The target was a bacterial DUF2769 domain-containing protein.

Target sequence: MAVKPIPFNTETVMKCQCTKCPVQADSACVKGKMSGMKAAMMKNPLQKEDVPGMYCSTGRATCGDTDFSKMCICMTCPIWEEYKLAEGKPMGYFCRDGASM

Starting antibody Fv, numbered sequentially along each chain: VH: EVQLVESGGGLVQPGRSLRLSCTASGFDLTDYFMDWVRQAPGKGLEWVAEISTFFFGGHTEYAESVKGRFTISRDDSKSIVYLQMNSLRTEDTALYYCTRWSLIEDGTPNNLTMDVWGKGTTVTVSS VL: DIQMTQSPSSVSASVGDRVTITCRASQSTDDNLNWYQQKPGKAPKLLIYKASKLESGVPSRFSGSGSGTDFTLTISSLQPEDFASYFCQQFDGGITTFGGGTKVEME

Predicted starting complex, target first:
Amino acid sequence: MAVKPIPFNTETVMKCQCTKCPVQADSACVKGKMSGMKAAMMKNPLQKEDVPGMYCSTGRATCGDTDFSKMCICMTCPIWEEYKLAEGKPMGYFCRDGASM
Amino acid sequence: EVQLVESGGGLVQPGRSLRLSCTASGFDLTDYFMDWVRQAPGKGLEWVAEISTFFFGGHTEYAESVKGRFTISRDDSKSIVYLQMNSLRTEDTALYYCTRWSLIEDGTPNNLTMDVWGKGTTVTVSS
Amino acid sequence: DIQMTQSPSSVSASVGDRVTITCRASQSTDDNLNWYQQKPGKAPKLLIYKASKLESGVPSRFSGSGSGTDFTLTISSLQPEDFASYFCQQFDGGITTFGGGTKVEME
Repeated sequence: MAVKPIPFNTETVMKCQCTKCPVQADSACVKGKMSGMKAAMMKNPLQKEDVPGMYCSTGRATCGDTDFSKMCICMTCPIWEEYKLAEGKPMGYFCRDGASM
Repeated sequence: EVQLVESGGGLVQPGRSLRLSCTASGFDLTDYFMDWVRQAPGKGLEWVAEISTFFFGGHTEYAESVKGRFTISRDDSKSIVYLQMNSLRTEDTALYYCTRWSLIEDGTPNNLTMDVWGKGTTVTVSS
Repeated sequence: DIQMTQSPSSVSASVGDRVTITCRASQSTDDNLNWYQQKPGKAPKLLIYKASKLESGVPSRFSGSGSGTDFTLTISSLQPEDFASYFCQQFDGGITTFGGGTKVEME
């Protein structure tokens, strides 16, 4: 388990680096979500389906056209260090394998 | 100190172009949505343009009055936001502010505000 | 685009007066409405966010209320430093709109 719960909120969405991840780089589904990100962040409550990231908190990606053969960059994300994700599972690829436990 | 400094304003004839710059210091520009807001002499505030973060694709939005003529862009490595203004009109005469959106952390979601503003740079479009 | 109607456009008031400024949105903006103060020659400064929450350092004589389409900024007892212009701001995630402004001036 992570040392502390990973909140899903505007602050963590703004720190998230999944949109830079090679896994998502060529996804049309992800690109569509990225164009609506400020609108998504204004919803109360925030809807995980609108956000192409925060999979360490919310679980597997819902976009089906991602490429898991590409390099995961979760280790470089500010959330990785802040919430000590190295101490949990999975050890990256949260978009494929689900939220940090 | 968190600071935004605009530059590039001046006097130009209608139909000409100007490029405004907004230099950010004291914070990492890459994390912030950035906007231009203008104020004509003696008038109210008018939102002009916005650019999202690099992480969210750098998507842009424009006020209807400037669409097709103005382009907002950002260079996060230099900590600069730009406003390219083409086909300038006399009604574009204004003080142009650069501003950032930031999250107020008060324990509730969706608290976005324009919390940092520059002093502005003046654009005068006149024959 | 959401249209913002702010009224009055100006008000003359004395120190100690209660001042009320209203903004009406053409469509619901929930509580995504901020209020800014602008003194002559200065950039705007945030006063109220989320319709009713005071920014740090803002005196308690300022208050905001409303939700949906109708919003109010109230100054309960006007002070000399409060003579300024006030603007509401709504945003829908893509488009930002300011009210036309209210100038609060002495007498």

All structures and effects on binding described here were computed predictions, not measurements.

The first step, VH H59T, replaced a CDR-H2 histidine that lay against Met34 and Ser35 in a helix of the target. Computed binding went down, and the starting design remained the running best. The variant could not be placed reliably on the target, but a short, branched threonine probably lacked the reach of the histidine ring.

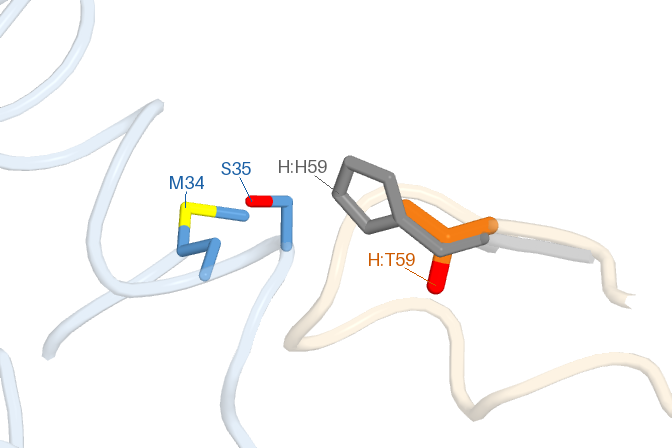
VH H59T beside target Met34 and Ser35, with the old side chain in gray, the new one in orange and target residues in blue. Here and below, any dashes link polar atoms that lie close in one sampled model; the text follows the consensus of the predictions, so the two can differ.

The second step made three CDR-H2 mutations, VH F54Y+F55N+G57D. Both phenylalanines had rested on target Lys20, and VH Phe55 had also touched target Gln17 and formed a backbone hydrogen bond to Thr19. VH Gly57 had only grazed target Met34. Computed binding rose sharply, and all three mutations were carried forward. VH Tyr54 stayed against target Lys20 and added a backbone hydrogen bond to it, while VH Asn55 kept the bond to target Thr19 and gained one to the backbone of Cys16. VH Asp57 formed a salt bridge with target Lys20 and leaned on Met34. Polar partners for the lysine and the nearby backbone plausibly explained the gain, although no single mutation could be credited.

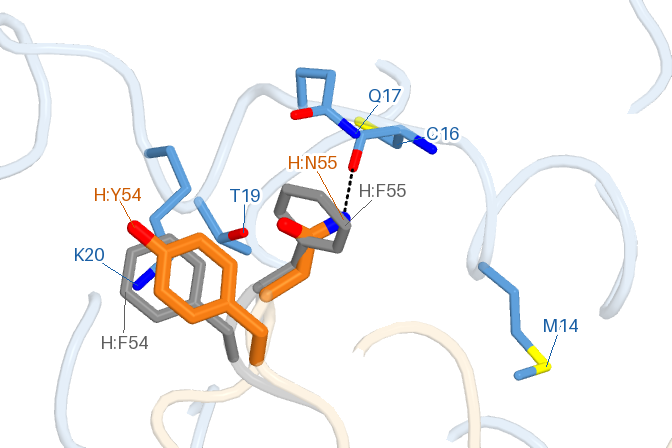
VH F54Y+F55N with target Met14, Cys16, Gln17, Thr19 and Lys20.

In CDR-H3, VH N110H replaced an asparagine that hydrogen-bonded to target Thr10 and the backbone of Lys43 while resting on Met42. This lowered computed binding, and the mutation was dropped. The histidine lay against target Met42 and Asn44 without those hydrogen bonds, suggesting that its ring could not reproduce the bonding geometry of the smaller amide.

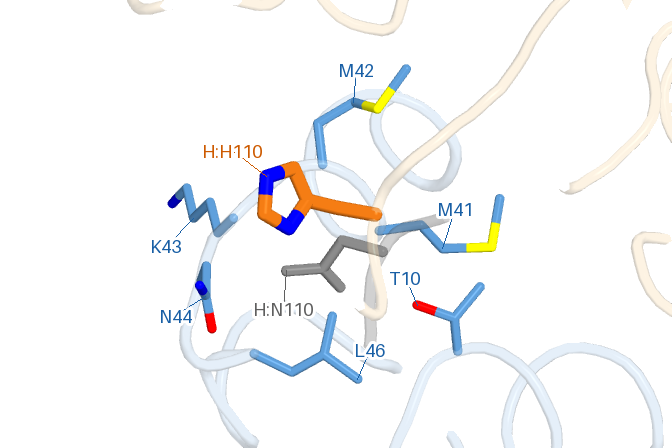
VH N110H among target Thr10, Met41, Met42, Lys43, Asn44 and Leu46.

Next, VH W101E put an acid in place of the CDR-H3 tryptophan that lay against target Lys38. Computed binding was essentially unchanged, so the running best kept its tryptophan. The glutamate formed a salt bridge with the same lysine. A lysine offers both a hydrocarbon stem and a charged tip, and in this setting one kind of contact apparently compensated for the other.

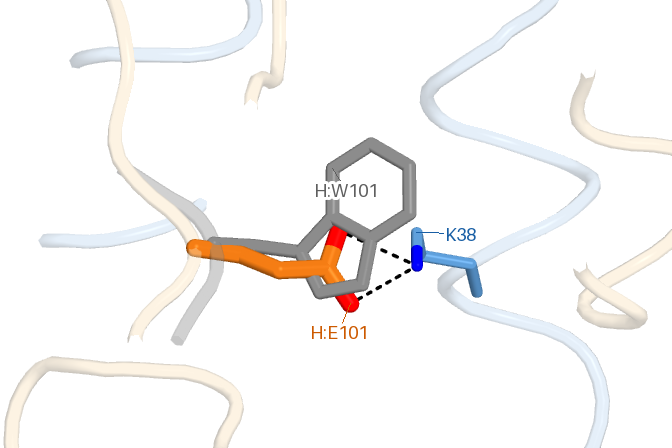
VH W101E next to target Lys38.

The fifth step, VH F33D+H59A+L103F, involved all three VH CDRs. VH Phe33 in CDR-H1 had contacted target Met14, Lys38 and Met41. VH His59 had touched target Ser35 and hydrogen-bonded to its backbone, and VH Leu103 had covered target Thr10 and Glu11. Computed binding fell steeply, and the set was discarded. No dependable model of the complex emerged. Placing a charge beside two methionines while removing the histidine ring may have been costly, but the effects could not be separated.

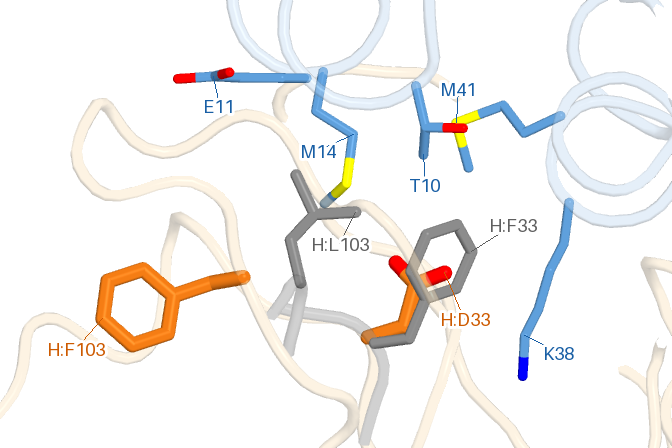
VH F33D+L103F with target Thr10, Glu11, Met14, Lys38 and Met41.

VH E50Q+H59N was then combined with VL G94Q. VH Glu50 in CDR-H2 had formed a salt bridge with target Lys38, VH His59 had engaged target Ser35, and VL Gly94 in CDR-L3 had brushed target Ala39. A large drop in computed binding followed, leaving the running best unchanged. The variant's position was too uncertain for its contacts to be read. Neutralizing the lysine's partner was one plausible cause, alongside the loss of the histidine and the added bulk in VL.

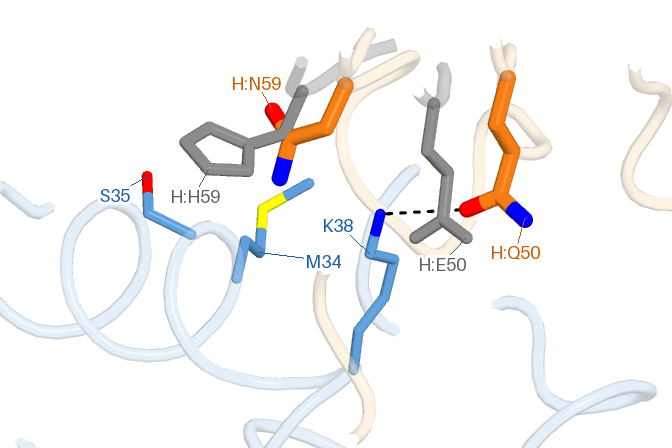
VH E50Q+H59N near target Met34, Ser35 and Lys38.

The seventh step, VH F33R+W101L+L103I, altered the phenylalanine on target Met14, Lys38 and Met41, the tryptophan on Lys38, and the leucine on Thr10 and Glu11. Computed binding went far down, and none of the mutations was kept. The prediction settled on no clear arrangement. Two aromatic rings had been removed from around target Lys38 and a positive charge introduced, which might have both loosened the packing and repelled the lysine.

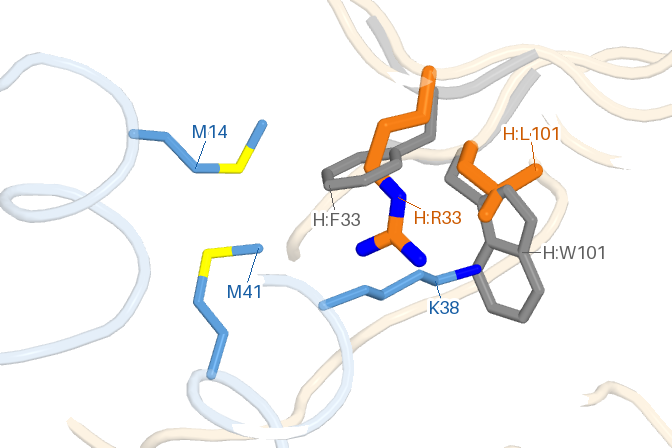
VH F33R+W101L with target Met14, Lys38 and Met41.

VH F33Y+Y54D+D106L changed the same CDR-H1 phenylalanine, the tyrosine lying on target Lys20, and a CDR-H3 aspartate that had no consistent contact with the target. Computed binding went up, making this variant the running best. The binder shifted on the target, and VH Tyr33 retained only the contact with target Lys38. VH Asp54 formed a salt bridge with target Lys20, and VH Leu106 settled on target Thr10 and Glu11. An acid had thus been added beside a lysine and another replaced by nonpolar surface near a glutamate. Either could have helped, though their shares and that of the tyrosine remained unknown.

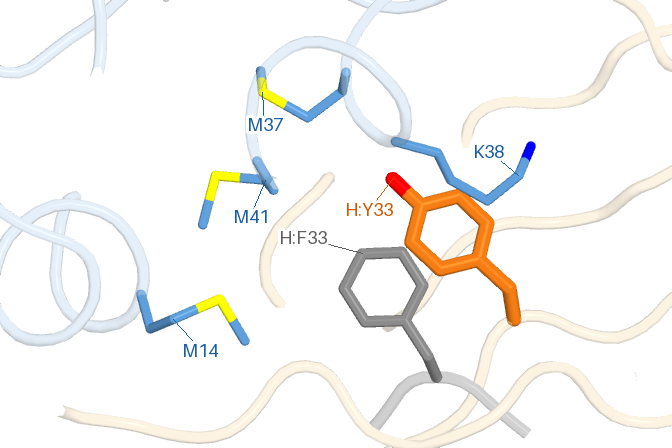
VH F33Y among target Met14, Met37, Lys38 and Met41.

The ninth step applied VH W101E to this new running best, in which the tryptophan still rested on target Lys38. Computed binding dropped sharply, and the tryptophan was retained. The glutamate again paired with the lysine, but the binder moved, and VH Phe56 and VH His59 both lost contact with target Met34. Since the same mutation had earlier been neutral, its cost evidently depended on its surroundings, perhaps because the ring now helped to hold the binder's orientation.

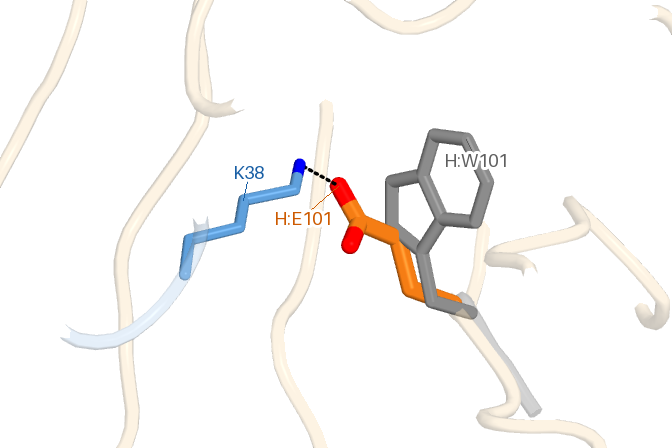
VH W101E and target Lys38.

With VH E50F, an aromatic ring replaced the CDR-H2 glutamate paired with target Lys38. The result was a steep fall in computed binding, and the mutation was rejected. Although the complex could not be modelled with confidence, phenylalanine cannot form a salt bridge, so the lost charge, the added bulk or both were the likely cause.

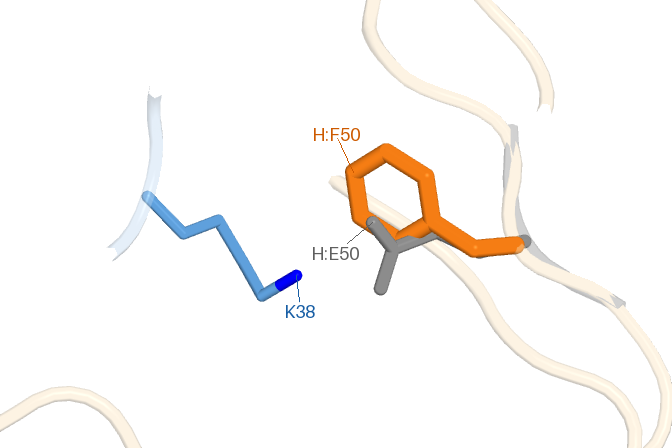
VH E50F beside target Lys38.

The eleventh step was VH Y33W+N110H+N111S. VH Tyr33 had lain on target Lys38, VH Asn110 had bonded to the backbone of target Met41 and touched Met42, and VH Asn111 had just reached target Met42. Computed binding declined, and the running best stood. The tryptophan preserved the lysine contact, while the histidine and serine only skimmed target Met42. The lost hydrogen bond echoed the third step, but the other two mutations could also have contributed.

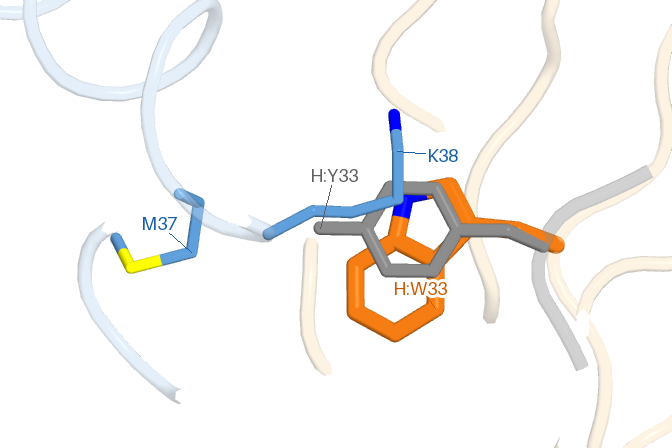
VH Y33W next to target Met37 and Lys38.

VH H59Q exchanged the CDR-H2 histidine, by then resting on target Met34, for a flexible amide. Computed binding went down by a wide margin, so the histidine stayed. The glutamine still touched target Met34, and elsewhere VH Phe56 lost target Val13 while VH Asn110 gained packing on target Met41. These small changes did not explain so large a fall.

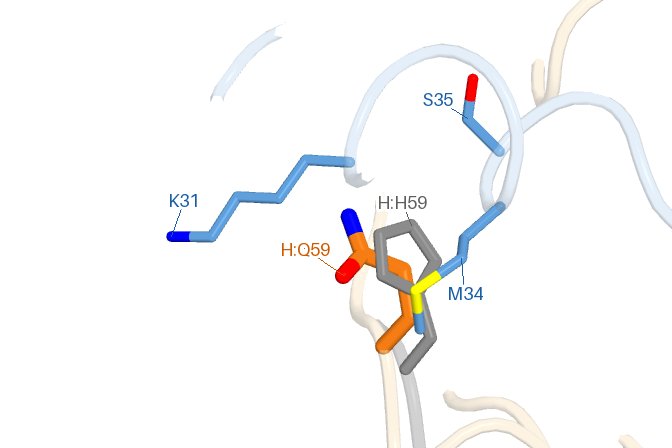
VH H59Q with target Lys31, Met34 and Ser35.

In CDR-L3, VL D92S replaced an aspartate that made only glancing contact with target Ala39. Computed binding rose, and the serine entered the running best. Its own contact was equally marginal, although VH Ile104 now lay against target Met14. The local contacts offered no clear explanation; removing an unpaired charge from the edge of the interface was one possibility.

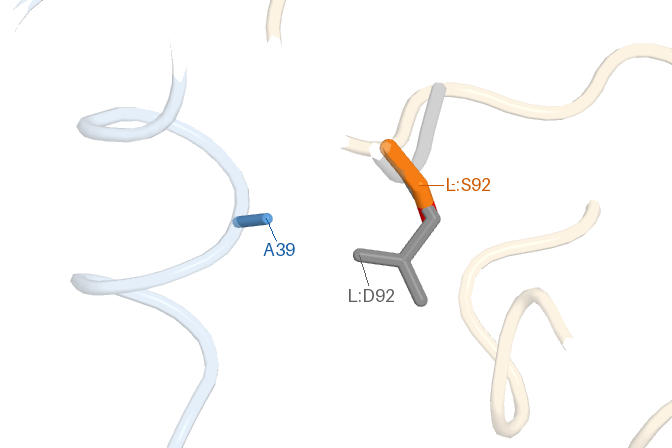
VL D92S near target Ala39.

The fourteenth step joined VH Y33W+W101E with VL G93I. Both VH aromatics had pressed on target Lys38, whereas the CDR-L3 glycine had no lasting contact. Computed binding fell heavily, and the variant was set aside. VH Trp33 still touched the lysine, VH Glu101 formed a salt bridge with it, and VL Ile93 grazed target Ala39. Meanwhile, target Ser35 lost a hydrogen bond from VH His59 and packing from VH Glu61. The result resembled the ninth step, although it could not be assigned to the glutamate alone.

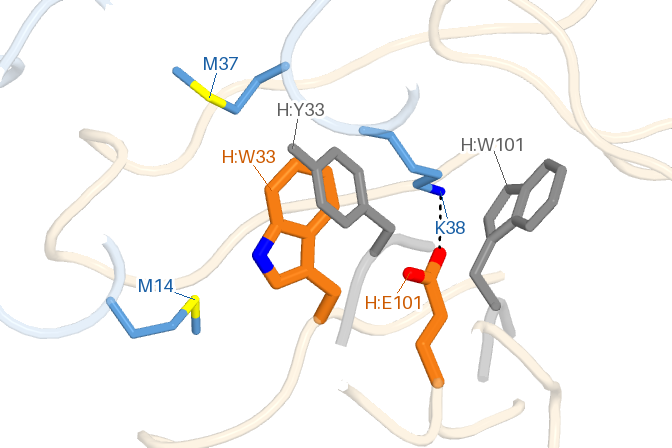
VH Y33W+W101E with target Met14, Met37 and Lys38.

VH G107L+P109S+N110H changed three CDR-H3 residues. The glycine had made no regular contact, the proline had rested on target Asn44, and the asparagine had bonded to the backbone of target Met41. Computed binding stayed about level, and the mutations were not adopted. VH Leu107 reached target Thr10 and Glu11, VH Ser109 held no stable contact, and VH His110 touched the target only lightly. New packing by the leucine, together with added hydrogen bonds from VH Asn55 to the target backbone, may have offset the losses.

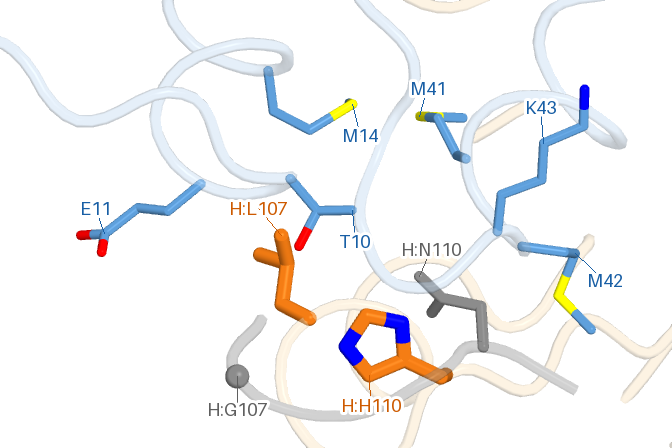
VH G107L+N110H among target Thr10, Glu11, Met14, Met41, Met42 and Lys43.

The best design overall came from the thirteenth step and carried VH F33Y+F54D+F55N+G57D+D106L with VL D92S. Its computed binding was far above that of the starting design, and its interface was predicted with moderate confidence.

Final design: VH: EVQLVESGGGLVQPGRSLRLSCTASGFDLTDYYMDWVRQAPGKGLEWVAEISTDNFDGHTEYAESVKGRFTISRDDSKSIVYLQMNSLRTEDTALYYCTRWSLIELGTPNNLTMDVWGKGTTVTVSS VL: DIQMTQSPSSVSASVGDRVTITCRASQSTDDNLNWYQQKPGKAPKLLIYKASKLESGVPSRFSGSGSGTDFTLTISSLQPEDFASYFCQQFSGGITTFGGGTKVEME

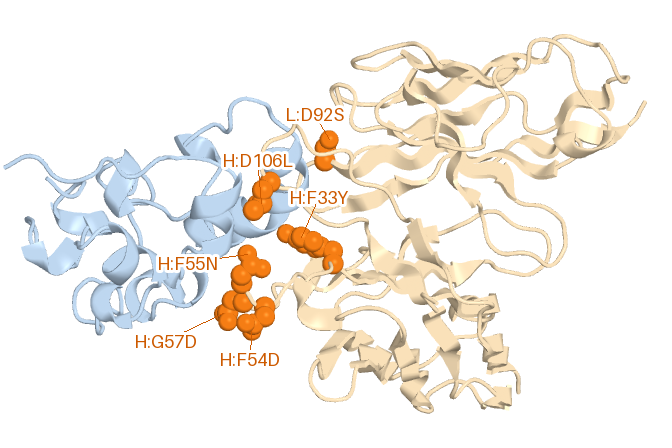
The final complex, with the target in pale blue, the binder in pale orange and the side chains that differ from the start as orange spheres.

Taken together, the predictions favored a binder organized around two target lysines. Target Lys38 was best served by an acid, VH Glu50, with aromatic and nonpolar packing from VH Tyr33, VH Trp101, VH Leu112 and VL Phe91. Target Lys20 suited a polar, acidic CDR-H2, with aspartates at VH 54 and 57 and an asparagine at VH 55 bonding to the nearby backbone, although these arrived only in combined steps. The target's methionines were covered by side chains such as VH Phe56, VH Ile104 and VH Leu112. Histidine was preferred at VH 59, facing target Met34 and Ser35, and a hydrogen-bonding asparagine at VH 110. Uncharged residues were favored at VL 92 and, less certainly, VH 106.

The predictions argued against replacing VH Glu50 or VH His59 and, on the evidence of combined steps, against a charge at VH 33. They also gave no support to trading VH Trp101 for an acid: the extra salt bridge to target Lys38 formed each time, yet computed binding at best stayed level.